Stepwise edits to a nanobody against immunity protein 50

The target was immunity protein 50 of a polymorphic toxin system from Betaproteobacteria.

Target sequence: MGVSTTLMTIDEDIHWHDSLILSVRITPEKDLIEMRLLYPEEWRSNSYAERTVIFENAYGYKEFEGPLEGSPTILSVAVVATHDRWSQLRIETNAGYREVFCVDAYLKAR

Starting nanobody, numbered sequentially rather than by an antibody scheme: DVQLQASGGGSVQAGGSLRLSCVASQNLDDSAAVGWYRQVPGSQRERVALINPYKIKYAGSVEGRFTISRDNAKNSIYLQMNNLKPEDSAVYYCRAKDNGTYWGQGTQVTVSS

Predicted starting complex, target first:
């Protein structure tokens, strides 16, 4: 087993701040999690678009959130630990937090 | 499938400068995160610089000396390295995250005292 080349930058590769989580789709047979976001299009604009984040080789998706009207807003994402190829992500929201383990995460191309 | 071609490495004396280039085989989405990483044999690959539409980040050891930039018209990513030190010697790799994660083949930078 080789040394993982997935670096602790997943939390910085994507602009998570102020994205709204619209839905999460889990496809266990592919170890795939898809998170649909209302995502800021530009850093200086108030415009948003639907984008999907793909979590590859993902498992252990958990939500530790209380009740909220509407979709949770992401406040921050951190890589809290790594082991082998996997990163443990903590996604802070205005309703609590979520957790997922994955090898990589990226925005699906438009 | 995106292919990245890195170039611009070489040998230079301490205090010198080099400019690395990385060309993508096809257009990258404007939202793509792109960056430069480096690796010394026996160590883990470390991030040197990252750029996306919202931020630019540098490793603390290179801040103020290195500048990352991106030219979308040329599908190119650059790393301007000034005031080079022997500690900067490494193989430098470009990386792009655009519907997947892609790595260049690396270019050697050697800084002599």
């Amino acid at each position: 087993m080789g040394v993982s080349t997935t670096l602790m930058t997943i939390d910085e590769d994507i602009h998570w701040h102020d994205s709204l989580i619209l839905s999460v789709r889990i496809t266990p047979e592919k170890d795939l999690i898809e998170m649909r976001l209302l995502y800021p299009e530009e850093w200086r604009s108030n415009s948003y678009a639907e984008r999907t984040v793909i979590f590859e080789n993902a498992y252990g998706y958990k939500e530790f959130e209380g009740p909220l009207e509407g979709s949770p807003t992401i406040l921050s994402v951190a890589v809290v630990a790594t082991h082998d190829r996997w990163s443990q992500l903590r996604i802070e929201t205005n309703a609590g937090y979520r957790e997922v383990f994955c090898v990589d995460a990226y925005l699906k191309a438009r | 499938d995106v292919q990245l071609q890195a170039s611009g490495g070489g040998s230079v004396q301490a205090g010198g400068s080099l400019r690395l280039s990385c060309v993508a085989s096809q257009n990258l989405d404007d939202s793509a995160a792109v960056g430069w990483y480096r690796q010394v044999p026996g160590s883990q690959r470390e991030r040197v610089a990252l750029i996306n539409p919202y931020k630019i980040k540098y490793a603390g050891s290179v801040e103020g000396r290195f500048t990352i930039s991106r030219d979308n018209a040329k599908n190119s990513i650059y790393l301007q390295m000034n005031n080079l030190k022997p500690e900067d010697s490494a193989v430098y790799y470009c990386r792009a995250k655009d519907n997947g994660t892609y790595w260049g083949q690396g270019t050697q930078v050697t800084v002599s005292s």

All structures and changes in binding described here were predicted, not measured.

Step 1. Introducing Y to W at position 54, in the binder's CDR2, gave far tighter predicted binding than the starting design. The tyrosine had rested against target H15, E42 and W43 and hydrogen-bonded to the backbone of P40 and E41. The tryptophan gave up those bonds and lay against target H15, Y39 and W43, suggesting that a broad ring suited this aromatic patch better than a hydroxyl did. Elsewhere, binder Y37 met target M8, and binder R95 and K97 bonded to the backbone of target T6. Binder K97 lost its salt bridge to target D13, and binder N99 its backbone bond to target L107. This variant became the template, the best design so far and the base for further edits.

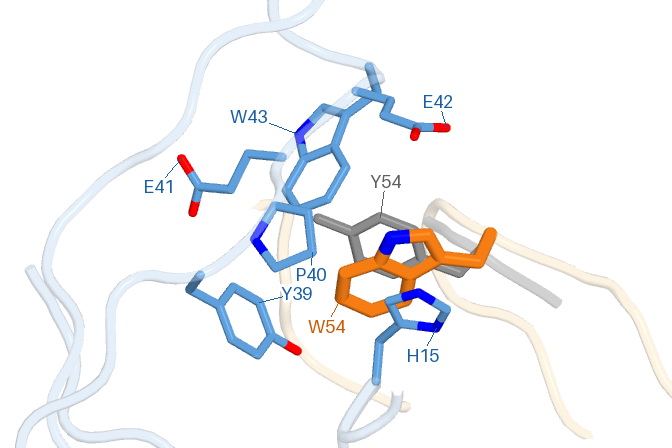
Y to W at binder position 54, with the old side chain in gray, the new one in orange and target residues, including H15, Y39, E42 and W43, in blue. Only one of the repeated predictions is pictured each time, with dashes for its possible hydrogen bonds; the text follows the consensus of the predictions, so the two can differ.

Step 2. Against the template, K to R at position 97, in CDR3, was predicted to leave a far poorer binder. The lysine had lain against target D13 and Y106, formed a salt bridge with D104 and hydrogen-bonded to the backbone of T6 and A105. With arginine, the binder could not be placed reliably. Since the charge was preserved, the site probably depended on lysine's compact amine, for which the wide, flat guanidinium was a poor substitute. K97 was kept.

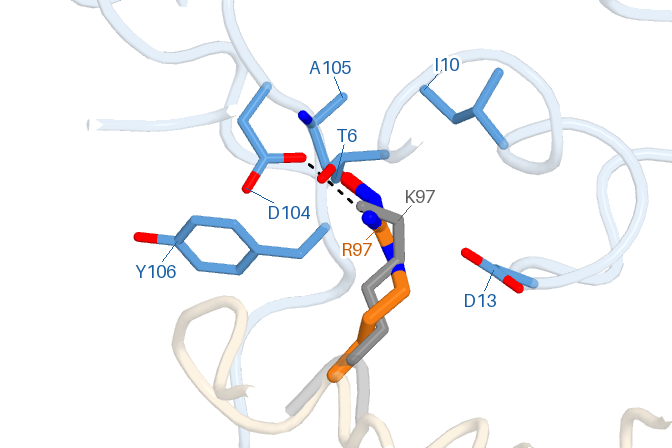
K to R at binder position 97, with target T6, D13, D104, A105 and Y106.

Step 3. The edit of W to G at position 54 hurt predicted binding severely. Glycine has no side chain to replace the ring that had covered target H15, Y39 and W43, and no dependable model of the complex emerged. The order of tryptophan, then tyrosine, then glycine was consistent with a patch that rewarded aromatic surface. The template retained W54.

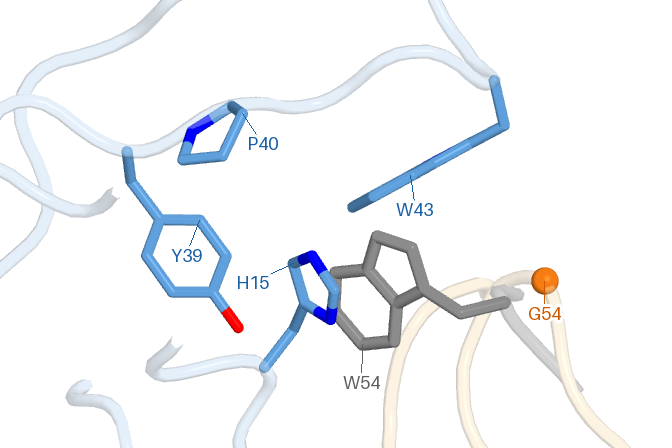
W to G at binder position 54, laid onto the template's pose, with target H15, Y39, P40 and W43.

Step 4. As for N to T at position 99, in CDR3, the variant was predicted to bind far more loosely. The asparagine had touched target A109 and hydrogen-bonded to its backbone, whereas the threonine bonded through its own backbone to target Y106. Binder K97 regained its salt bridge with target D13, but the contacts with target M8 and T6 acquired in step 1 disappeared. A short, branched side chain may have been unable to reproduce the reach of the amide. The edit was dropped.

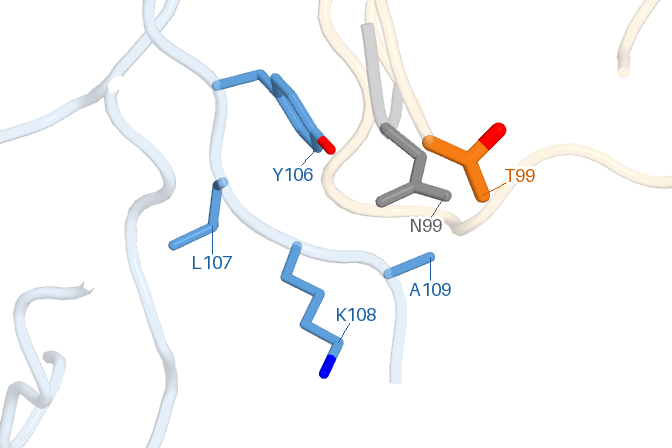
N to T at binder position 99, beside target Y106, L107, K108 and A109.

Step 5. When L to I at position 28 was introduced into CDR1, modelled binding became far looser. Neither residue made lasting contact with the target. Even so, binder Y37 lost its hold on target M8 and T9, and binder R95 its bond to target T6, while binder K97 paired with target D13. Branching nearer the backbone might have altered the loop's shape, but local contacts did not explain the result. L28 stayed.

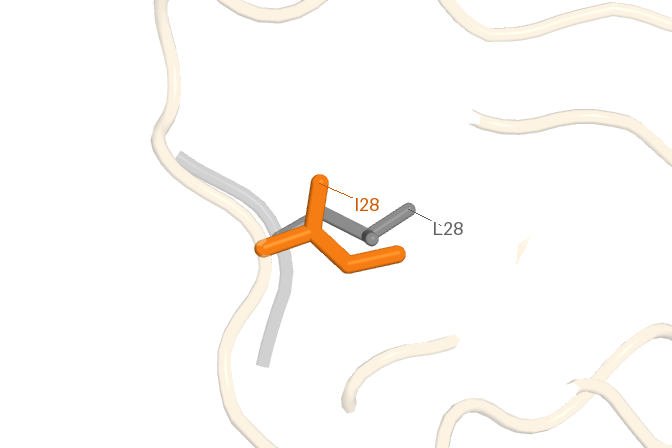
L to I at binder position 28, with no target residue near enough to be drawn.

Step 6. Relative to the template, N to L at position 99 was predicted to make a much poorer binder. Leucine resembles asparagine in shape but lacks the amide, so its side chain could not hydrogen-bond to the backbone of target A109. The binding arrangement became uncertain, leaving no new contacts to assess, but shape alone appeared insufficient here. The template kept N99.

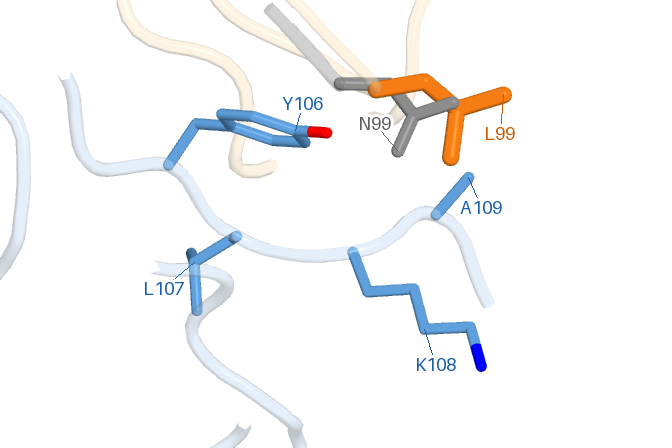
N to L at binder position 99, with target Y106 through A109.

Step 7. The T to Y edit at position 101, in CDR3, greatly weakened computed binding. The threonine had sat against target T6 and hydrogen-bonded to target D104 through both side chain and backbone. The tyrosine variant yielded no trustworthy complex. Tyrosine also carries a hydroxyl, but at the far end of a bulky ring, which probably could not fit where threonine had. The edit was not carried forward.

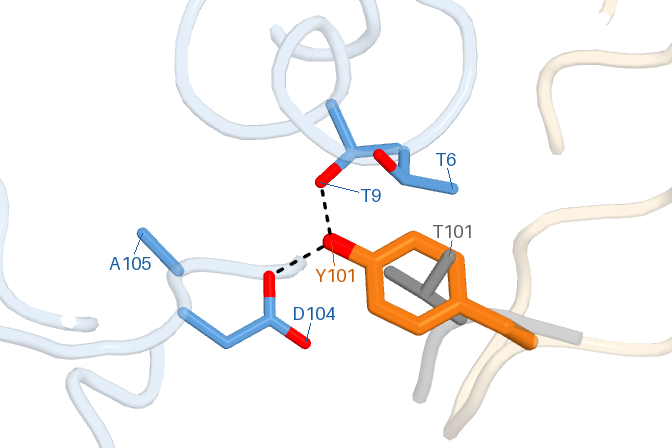
T to Y at binder position 101, with target T6, T9, D104 and A105.

Step 8. With L to R at position 50, in CDR2, the binder was expected to hold the target far more loosely. The leucine had leaned on target E12; the arginine kept that contact and added a salt bridge. Binder W54 also gained a hydrogen bond to target H15, and binder K97 a salt bridge to target D13. However, binder Y37 lost target M8 and T9, and binder R95 lost target T6. Target E12 had been paired with binder R47 and K57 from the start, so another positive charge may have added little while crowding its neighbors. L50 was retained.

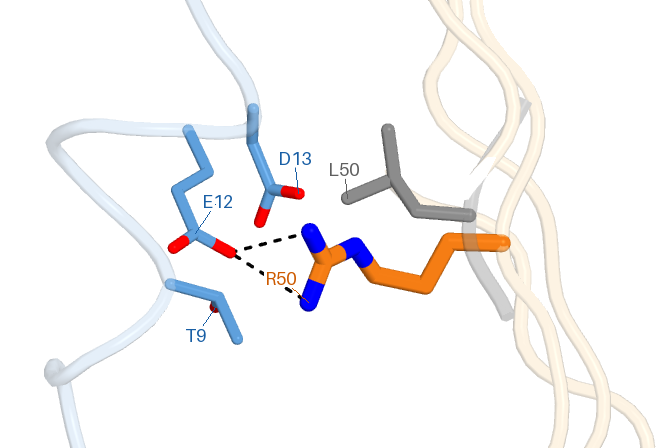
L to R at binder position 50, near target T9, E12 and D13.

Step 9. Introducing N to K at position 99 led to much looser predicted binding. The lysine only grazed target Y106, in place of the asparagine's contacts with target A109. Binder W103 also parted from target T5, although binder K97 gained the salt bridge to target D13. Threonine, leucine and lysine had all fared badly, which suggested that both the length and the hydrogen-bonding pattern of asparagine mattered. The template was unchanged.

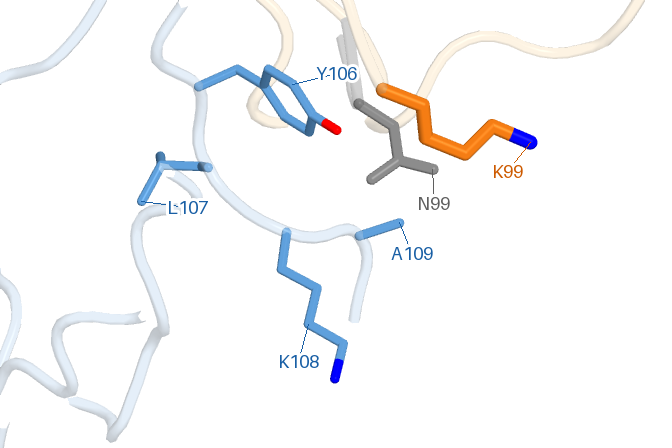
N to K at binder position 99, alongside target Y106 through A109.

Step 10. Compared with the template, D to Y at position 98, in CDR3, was predicted to give a better binder. The aspartate had scarcely reached target A109, whereas the tyrosine lay against it and hydrogen-bonded to the backbone of target R110. Binder N99 also recovered its backbone bond with target L107. A closer fit along the target's C-terminal stretch apparently outweighed the loss of binder D29's salt bridge to target R51, binder R95's bond to target T6 and binder T101's backbone bond to target D104. The variant, carrying W54 and Y98, became the template.

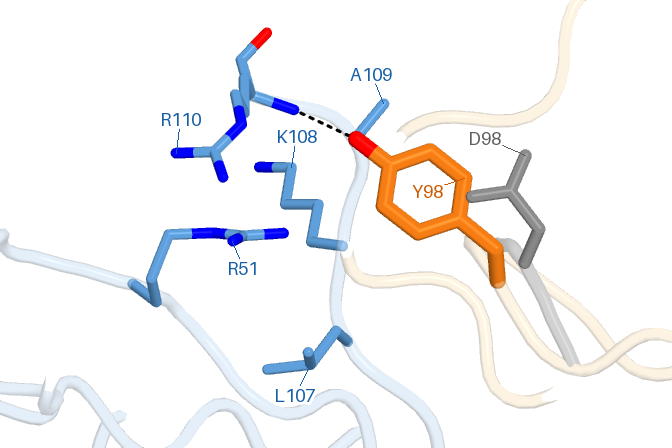
D to Y at binder position 98, with target R51, L107, A109 and R110.

Step 11. The Y to M edit at position 98 hurt predicted binding. Methionine merely brushed target A109 and did not replace the tyrosine's bond to target R110. Binder D29 bonded to that residue's backbone instead, and binder R95 and T101 recovered the bonds lost in step 10, without making up the difference. A flexible, nonpolar chain seemed less suitable here than a rigid ring bearing a hydroxyl. Y98 was kept.

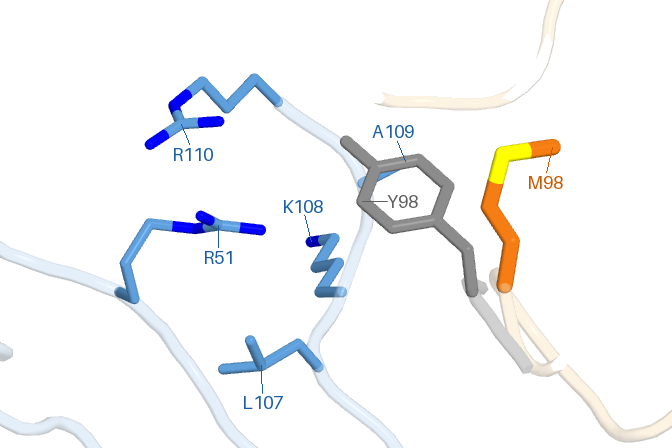
Y to M at binder position 98, with target R51 and L107 through R110.

Step 12. In the case of N to H at position 52, in CDR2, the variant was predicted to bind about as tightly as the template. Histidine preserved the asparagine's hydrogen bond to the backbone of target E12 and added contact with target D13. Binder D30 also engaged target W43 and formed a salt bridge with target R44. Both side chains can donate a hydrogen bond, which may explain the tolerance, but the extra contacts brought no clear benefit. The template kept N52.

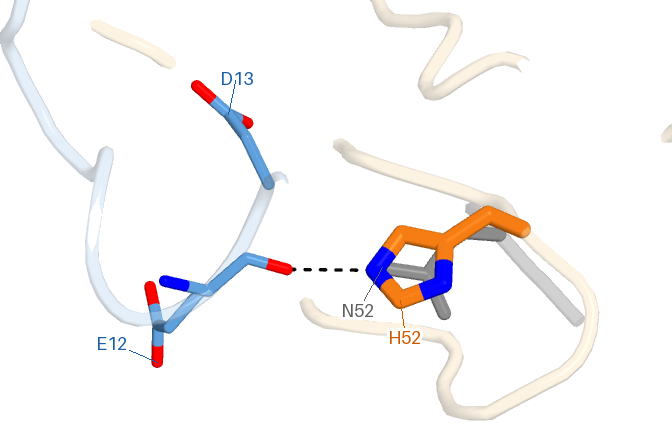
N to H at binder position 52, next to target E12 and D13.

Step 13. When R to Y at position 95 was introduced into CDR3, computed binding held roughly steady. The arginine's salt bridge with target D13 gave way to a hydrogen bond from the tyrosine, suggesting that a neutral donor could also satisfy this carboxylate. Binder D30 again engaged target W43 and R44, while binder W54 lost contact with target E42 and binder K97 its bond to target T6. These shifts may have offset one another. R95 remained in the template.

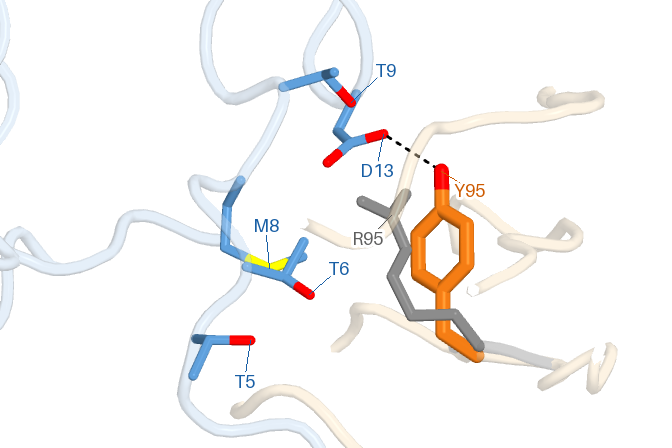
R to Y at binder position 95, with target T6, M8, T9 and D13.

Step 14. Against the template, R to L at position 95 was predicted to produce a far poorer binder. Leucine settled against target M8 and offered nothing to the carboxylate of target D13. Binder K97 formed a salt bridge with that aspartate but lost its bond to target T6, and binder K57 no longer lay against target E12. Taken with the tolerated tyrosine, this implied that position 95 needed a polar group able to reach target D13. The edit was discarded.

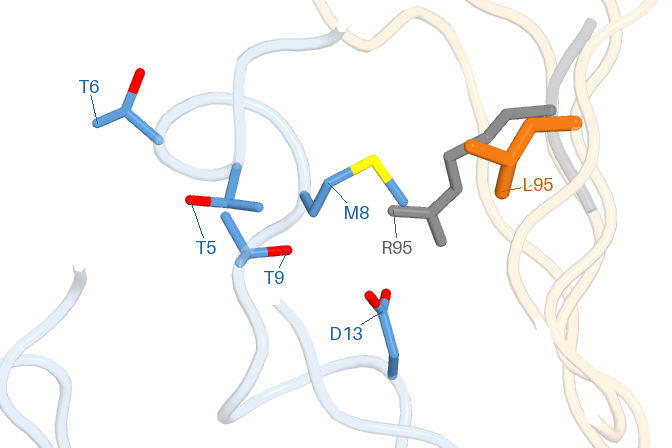
R to L at binder position 95, with target T5, T6, M8, T9 and D13.

Step 15. The edit of S to K at position 31, in CDR1, sharply reduced modelled binding. The serine had hydrogen-bonded to target R51. The lysine instead reached target E41, making a salt bridge and a bond to its backbone, but brought its charge close to target R110. Binder Y98 gained contact with target L107, and binder K97 lost its bond to target T6. Repulsion and the loss of the serine's bond plausibly cost more than the new pairing returned. S31 stayed.

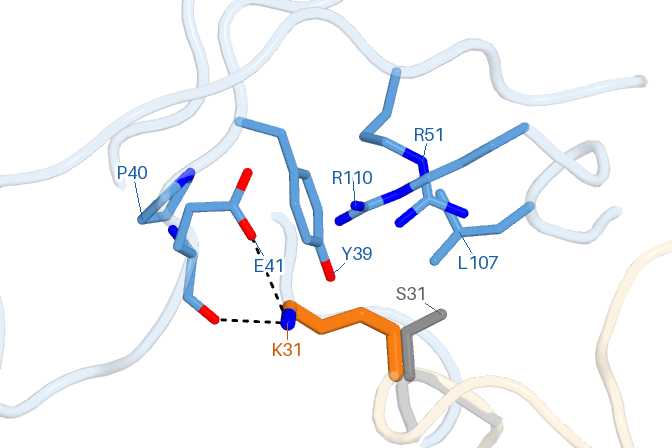
S to K at binder position 31, with target E41, R51, L107 and R110.

Step 16. With G to L at position 100, in CDR3, the binder was predicted to hold the target far more loosely. The glycine had made only glancing contact with target D104 and Y106, yet with leucine no reliable binding arrangement was found. The loop may have needed glycine's backbone freedom or lacked room for a side chain, though the contacts could not settle this. G100 was retained.

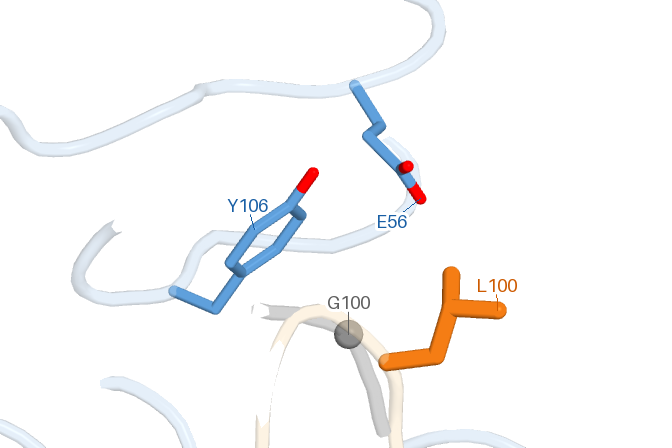
G to L at binder position 100, with target E56 and Y106.

The best design overall was the template from step 10, which combined Y to W at position 54 with D to Y at position 98. Its interface was modelled with confidence, and it was predicted to bind far better than the starting nanobody.

Final sequence: DVQLQASGGGSVQAGGSLRLSCVASQNLDDSAAVGWYRQVPGSQRERVALINPWKIKYAGSVEGRFTISRDNAKNSIYLQMNNLKPEDSAVYYCRAKYNGTYWGQGTQVTVSS

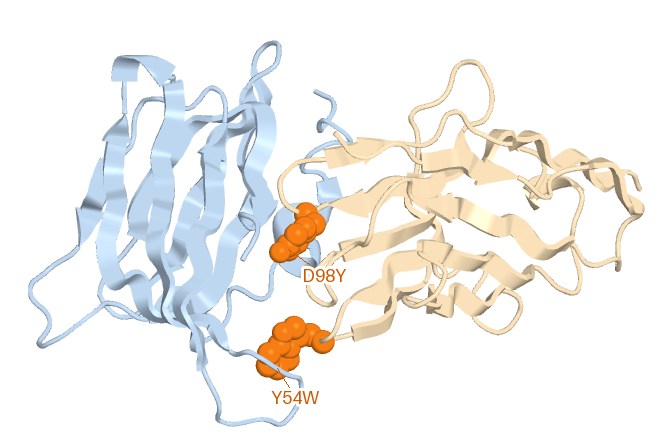
The whole final complex, with the target in pale blue, the binder in pale orange and the edited side chains W54 and Y98 as orange spheres.

The predictions favored aromatic side chains at two binder positions: tryptophan at 54, against target H15, E42 and W43, and tyrosine at 98, against target A109 and R110. They also favored polar partners for the target's acidic residues. Binder K97 and T101 served target D104, and arginine or tyrosine at 95 served target D13. Binder R47 and K57, which were never varied, paired with target E12, while binder L50 lay against it and asparagine or histidine at 52 bonded to its backbone. Small polar residues were preferred at 31, where serine met target R51, and at 99, where asparagine bonded to the backbone of target L107 and A109. In the binder's framework, Y37 and W103 covered target M8, T9 and T5.

The predictions argued against removing the rings at binder positions 54 and 98, adding bulk at 100 or 101, placing a nonpolar residue at 95, or replacing N99. They also disfavored extra positive charge at 31 or 50, even though each formed a new salt bridge. Similar chemistry was no safeguard either, since lysine was strongly preferred to arginine at 97, and leucine to isoleucine at 28.